# Fitting a nanobody to a Streptomyces phosphopantetheinyl transferase

This site poses a mixed chemical problem: a binder must cover an aromatic and aliphatic patch while accommodating the charged side chains and exposed loop backbone around it. The target is a 4'-phosphopantetheinyl transferase family protein from an unclassified Streptomyces.

Target sequence: MLISSGLEFSLSYSGDLVLIGAASGPIGVDVEPAPQLEVAEQLAKSLHPAECEEVETALPEDRPAVFARLWARKEAYLKGLGTGLGRDAAADDVRGDLPGWCLTDLPVDSGYAAALAVGSTAPSTLLLHRALPG

Starting nanobody: QVQLQESGGGLVQAGGSLRLSCAGSGRTDRIKFMAWFRQAPGKEREFVSSIPVKINAIVYRDSVKGRFTIARDNAANAVYLQMNSLKPEDTAVYYCAAQEGFRSPPYWGQGTQVTVSS

This is the structural model for those sequences.
Amino acid sequence: MLISSGLEFSLSYSGDLVLIGAASGPIGVDVEPAPQLEVAEQLAKSLHPAECEEVETALPEDRPAVFARLWARKEAYLKGLGTGLGRDAAADDVRGDLPGWCLTDLPVDSGYAAALAVGSTAPSTLLLHRALPG
Amino acid sequence: QVQLQESGGGLVQAGGSLRLSCAGSGRTDRIKFMAWFRQAPGKEREFVSSIPVKINAIVYRDSVKGRFTIARDNAANAVYLQMNSLKPEDTAVYYCAAQEGFRSPPYWGQGTQVTVSS
């Protein structure tokens, strides 16, 4: 239940990392560890063909990071859209912005990827927070 | 932590269908995706299909694409594999797997035997 304050929130966890975003419109955030090579190659097949190609053409040692970046962006976007499982992850190419959406990579610890997706052209304020372990 | 129990295996004629189920119990709240693998006698365990919990990013092994359908019931912490147009080469023990994160080891079920006769 969200109080009608004009703010929308998005939350993501990975291990001890917590990412919290807030905006005056639709927002999604995601943080992911880079997977092992085999997982990156397997799951890339579920992405947009151009995204899969980007993973597959990278050097093997780089594929986990390339995949994690794309996956974080995809999860952030779909979370912000609010479609749940209804929209196929292959339907959109998140390597850049999408109509009505701005996607941004967020700085995080080595071995992770994080992303922000903000809908509409309206200004938004990003509040990112990292909680300590506990 | 997480326990997985497969069911639904059996003997079926080529061209037939089976539906496998995998029920998860325990601490399932951190599971990011579930998958099916299979292992035929004398061969290594191979990937069949995977389904993430939060987004529609289903993957199938090429040889089962169009014949098998994976589905997940998030409320029940269960995953299903509908197997149609079965072939003798689909004969294997089928394993359910669940993974908390990209770097965590998977949890495995005990497996359920699928045998496809000519």

All structures and binding outcomes here are computed, and none is measured. Numbering runs sequentially along each chain, without an antibody scheme. Each step mutates the template, meaning the best nanobody so far.

## CDR2 and the tip of CDR3

Step 1 makes P52S in CDR2, where proline rests against target W71. Grafting it onto the template leaves the predicted grip about the same. Serine keeps that contact, and new contacts from binder F33 and I55 may offset those that binder N56 loses. The template stays.

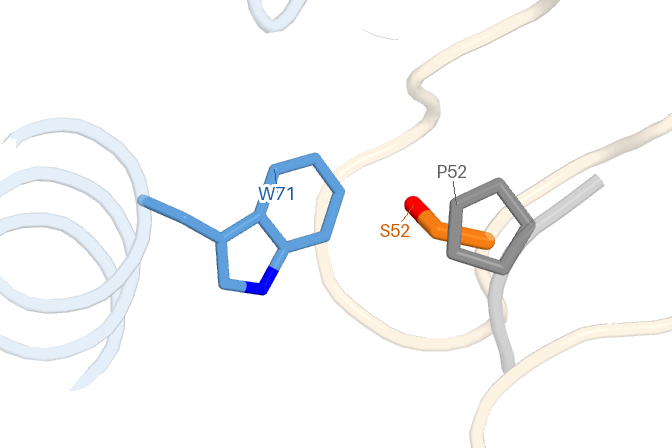
P52S beside target W71, with the old side chain gray, the new one orange and target residues blue. Only one of the repeated predictions is pictured each time, with dashes for its possible hydrogen bonds; the discussion ignores those that don't recur across predictions.

Step 2 makes N56R. The asparagine touches target L85 and D88 and hydrogen-bonds to the backbone of L85 and A89. Per the model, the mutation probably lowers affinity. No reliable pose emerges, so the cause is unclear.

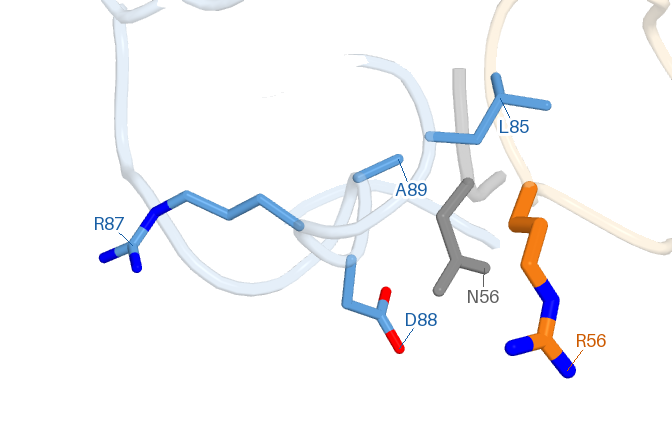
N56R near target L85, R87, D88 and A89.

Step 3 pairs P52S, beside target W71, with E100R in CDR3, where glutamate has no stable partner. Swapped in together, they boost predicted binding, and both enter the template. S52 still meets target W71, and binder F33 gains target L43 and W71. Since P52S alone is neutral, E100R or the combination seems responsible, but R100 makes no lasting contact that explains why.

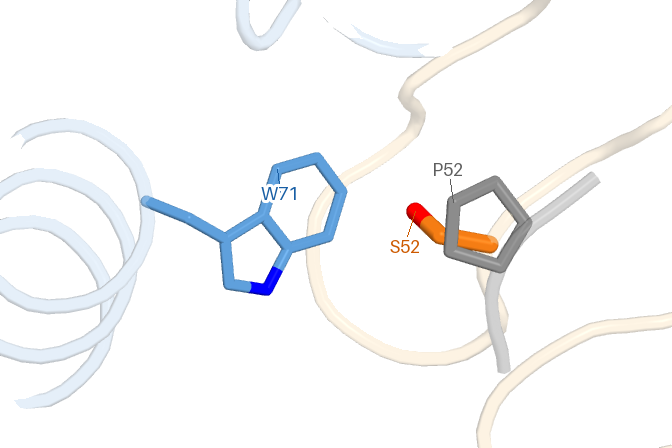
P52S, one of the paired mutations, beside target W71.

Step 4 makes K54R in CDR2, where lysine only grazes target E75, G84 and L85. With it adopted, the target is predicted to be held far more tightly, and this becomes the template. R54 lies along target E75, L78 and K79, forms a salt bridge with E75 and pairs backbones with R87. Binder K32 also gains a salt bridge to target D30. The broad guanidinium group probably engages E75 well enough to outweigh the like charge of target K79.

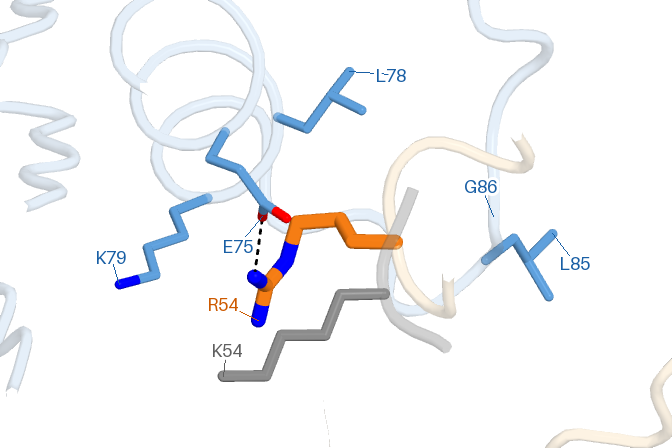
K54R among target E75, L78, K79, L85 and G86.

Step 5 makes F102Y in CDR3, where phenylalanine nestles among target P35, V39, L43, F67 and W71. Grafting it in greatly loosens the predicted grip. The variant cannot be placed confidently; plausibly, this nonpolar pocket offers the added hydroxyl no partner.

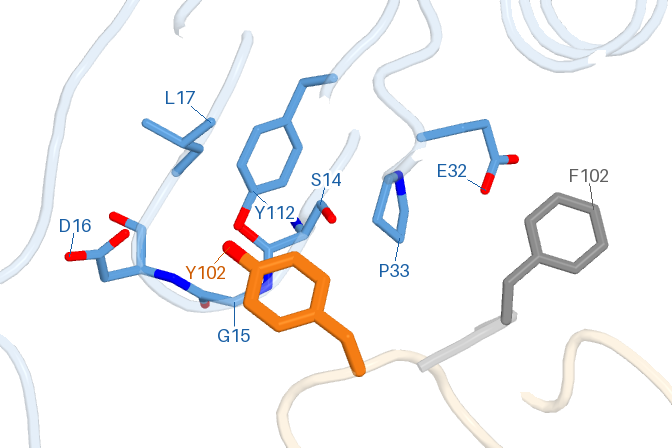
F102Y laid onto the template's pose, with target residues including S14, D16, E32 and P33.

Step 6 combines I55P and A57G in CDR2. I55 contacts target W71, K74, E75 and A89, while A57 touches W71. Per the model, the pair probably lowers affinity sharply. No dependable pose results. Both mutations remove packing surface and could reshape the loop, but their effects cannot be separated.

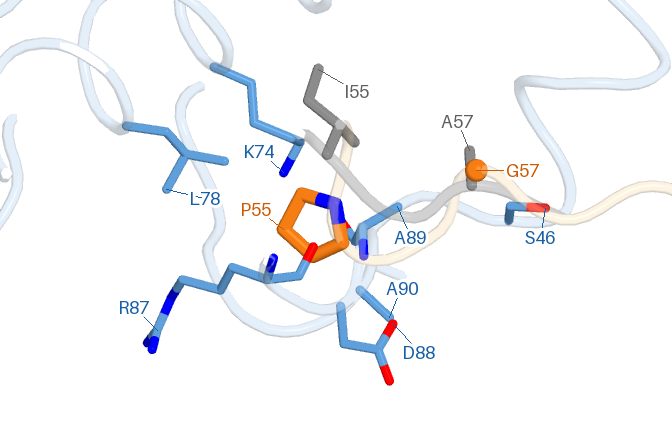
I55P and A57G laid onto the template's pose, near target S46, K74, L78 and A89.

Step 7 makes F102L, replacing the ring in the pocket between target P35 and W71. Swapped into the template, it impairs predicted binding. Leucine retains only target P35, suggesting that hydrophobicity without the ring's reach and shape is insufficient.

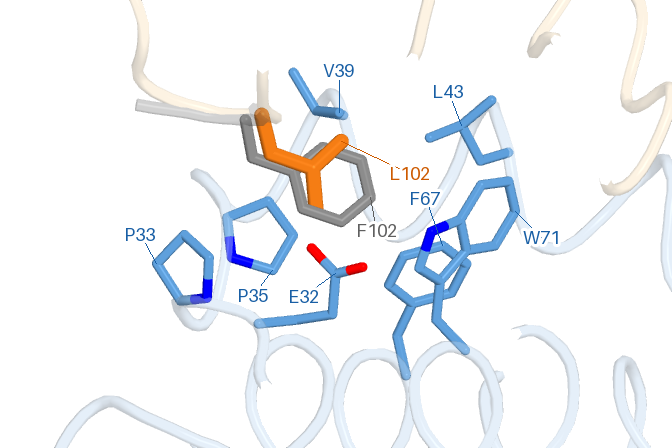
F102L with target P35, V39, L43, F67 and W71.

Step 8 makes A57D, replacing the methyl group against target W71. Should it be adopted, the target is expected to be held far more weakly. The pose is uncertain, but a larger, charged group probably loses hydration beside the indole with nothing in return.

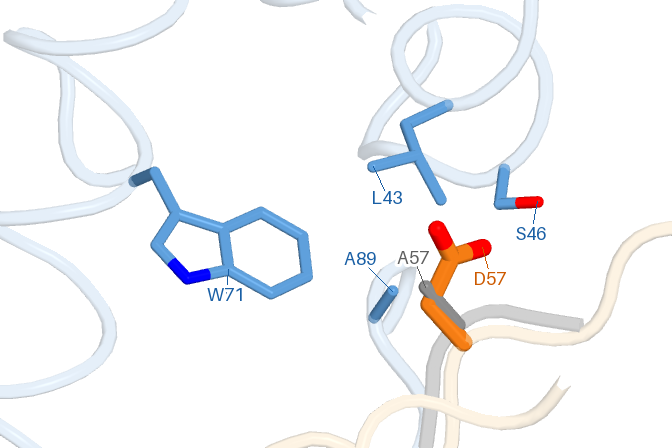
A57D laid onto the template's pose, near target L43, S46, W71 and A89.

## CDR1 and CDR2 along the target's helices

Step 9 combines F33W in CDR1 with I58V in CDR2. F33 touches target W71, and the I58 backbone hydrogen-bonds to target S46. Grafting both onto the template loosens its modelled grip. W33 adds target L43, and other contacts appear elsewhere, but V58 only brushes S46. The lost hydrogen bond or the bulkier ring could be responsible; added contacts do not guarantee a gain.

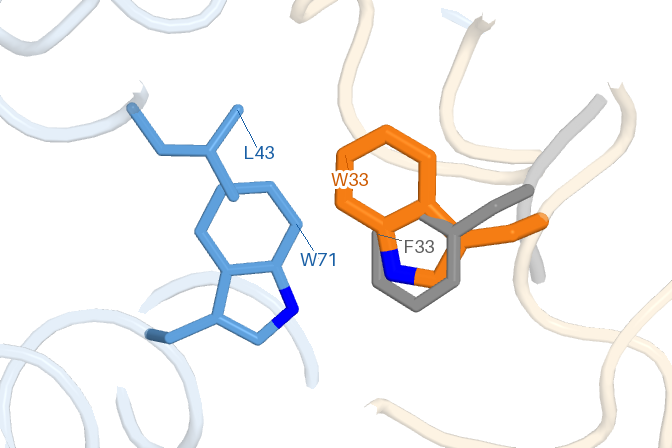
F33W beside target L43 and W71.

Step 10 makes R54Y, replacing the arginine that bridges to target E75. Per the model, it probably lowers affinity a great deal. Tyrosine still leans on target E75 and K79, but the salt bridge, the L78 contact and the backbone bond to R87 disappear. Bulk apparently cannot replace arginine's charge and geometry.

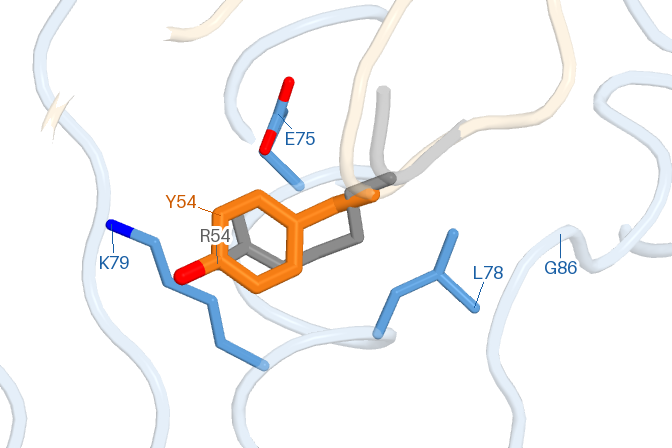
R54Y among target E75, L78, K79 and G86.

Step 11 makes F33R, removing a ring that rests on target W71. Swapped in, it does not appreciably alter predicted binding, and the template stays. R33 merely skims target V39, while binder R103 gains a hydrogen bond to the backbone of target P35. The ring's contact seems either minor or compensated.

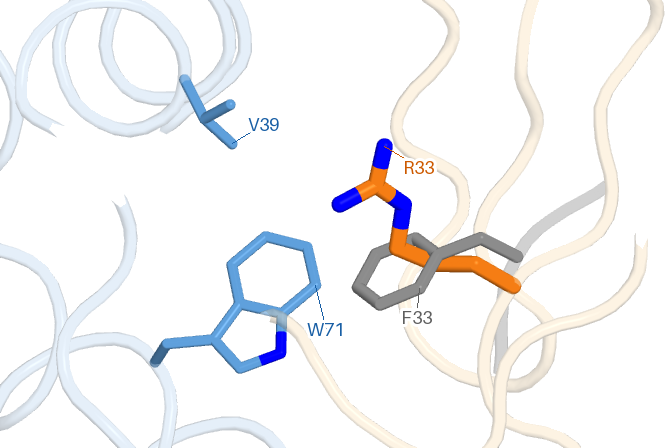
F33R near target V39 and W71.

Step 12 combines R54D and I55Y, changing the partner of target E75 and its neighbor against target W71 and K74. Should both be adopted, the predicted hold is far weaker. No trustworthy pose remains. Aspartate could repel E75 and tyrosine could crowd the helix, though neither effect is isolated.

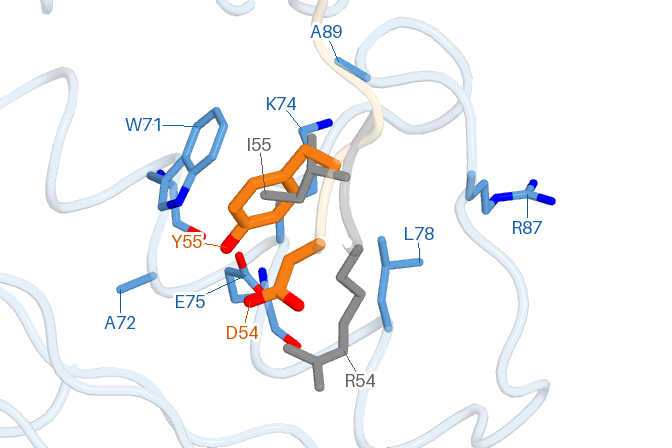
R54D and I55Y laid onto the template's pose, near target W71, K74, E75 and L78.

Step 13 combines K32L in CDR1 with I55V. K32 forms salt bridges with target D30 and E32, and I55 fits between target W71, K74, E75 and A89. Grafting in the pair greatly loosens the computed grip. The placement is unresolved, and lost charge pairing, reduced packing or both may be the cause.

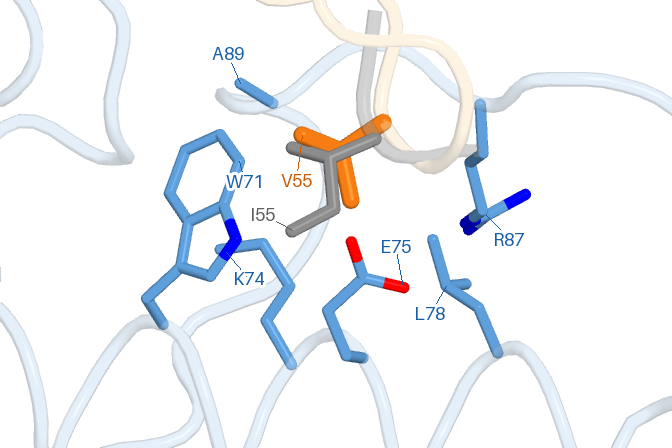
I55V laid onto the template's pose, near target W71, K74, E75 and A89.

Step 14 makes S52D, where serine adjoins target W71. Per the model, it probably lowers affinity severely. There is no firm pose to inspect, but a carboxylate would likely sit poorly against the indole and near acidic target E75.

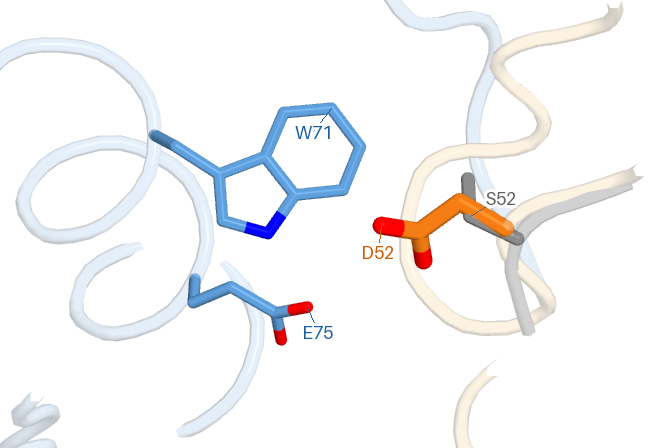
S52D laid onto the template's pose, beside target W71 and E75.

Step 15 combines S52A, beside target W71, with R54N, at the salt bridge to target E75. Swapped into the template, they impair predicted binding. A52 preserves its contact, whereas N54 hardly reaches target E75 and G84, and binder I55 and N56 lose contacts with the target's loop. Losing arginine is the likelier cause, although alanine is not tested alone.

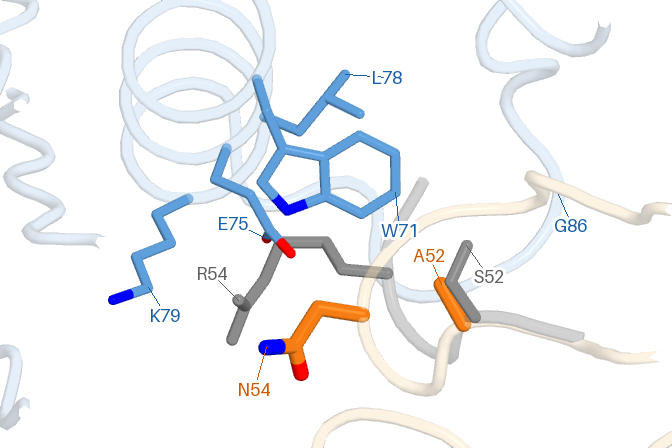
S52A and R54N with target W71, E75, L78, K79 and G86.

## CDR2 and CDR3 at the target's loops

Step 16 makes N56R on the current template, where asparagine lies against target G86 and R87. With it adopted, the target is predicted to be held far more tightly, and the mutation is carried forward. R56 forms a salt bridge with target D88 and pairs backbones with R87 and A89. The same mutation is unfavorable in step 2, before S52, R54 and R100 are present. These may position CDR2 so that arginine can use D88, but no step shows which of them matters.

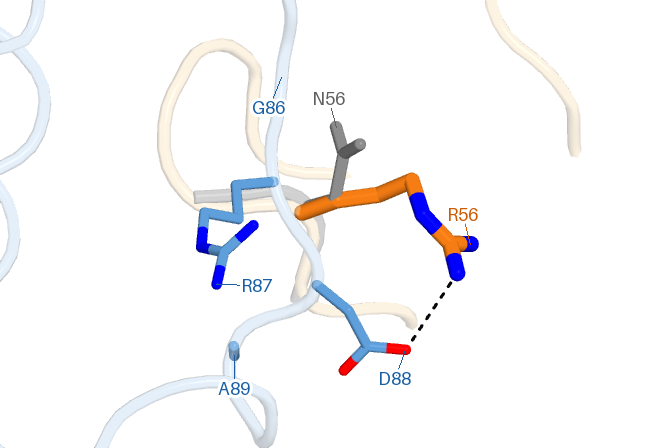
N56R beside target G86, R87, D88 and A89.

Step 17 combines R56S with R103A in CDR3. R56 pairs with target D88, while R103 touches target P33 and hydrogen-bonds to the A34 backbone. Grafting both onto the template greatly loosens its predicted grip. S56 keeps the backbone bonds and A103 keeps P33, but the salt bridge and the A34 bond vanish. Those side-chain interactions probably matter, in unknown shares.

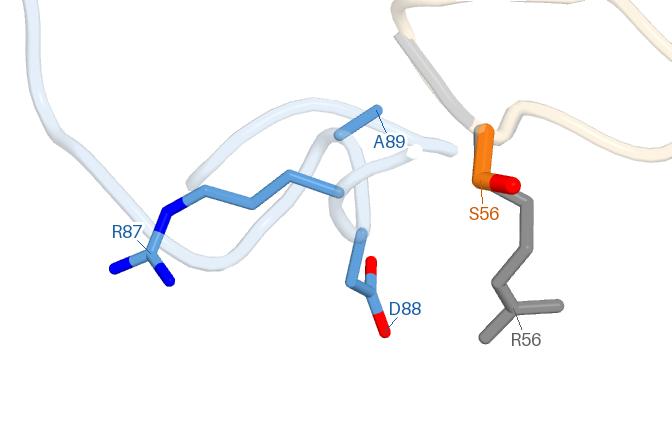
R56S beside target R87, D88 and A89.

## The whole interface

The best design comes from step 16. It carries P52S, K54R, N56R and E100R, has a confidently modelled interface, and is predicted to bind far better than the start.

Final sequence: QVQLQESGGGLVQAGGSLRLSCAGSGRTDRIKFMAWFRQAPGKEREFVSSISVRIRAIVYRDSVKGRFTIARDNAANAVYLQMNSLKPEDTAVYYCAAQRGFRSPPYWGQGTQVTVSS

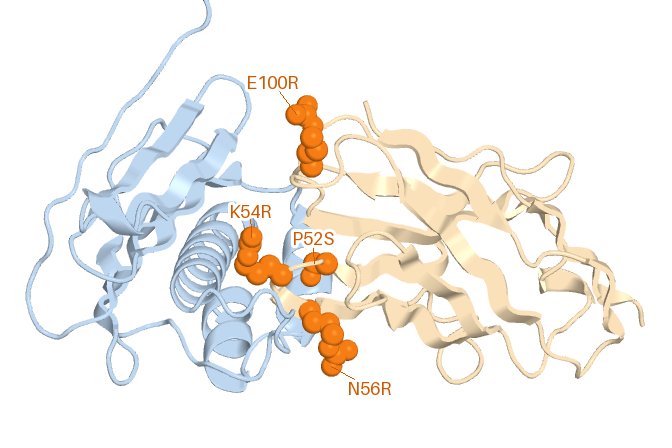
The final complex, with the target pale blue, the binder pale orange and side chains that differ from the start as orange spheres.

The predictions favor a snug, uncharged center around target W71. Binder position 102 prefers phenylalanine over both tyrosine and leucine. Position 52 accepts proline or serine, and position 57 suits alanine; aspartate is best avoided at both. Binder I55 appears worth keeping, although every replacement comes with a second mutation. Position 33 is more permissive and tolerates arginine.

Around that center, the predictions favor long, positive side chains facing the target's acids: binder R54 at target E75 and, in this background, binder R56 at target D88, each supported by backbone pairing. Paired mutations give weaker support for keeping binder K32 at target D30 and E32, binder R103 at target A34, and the backbone bond from binder I58 to target S46. The modelled interface fares best when these polar contacts stay intact and nothing acidic is placed against the nonpolar center.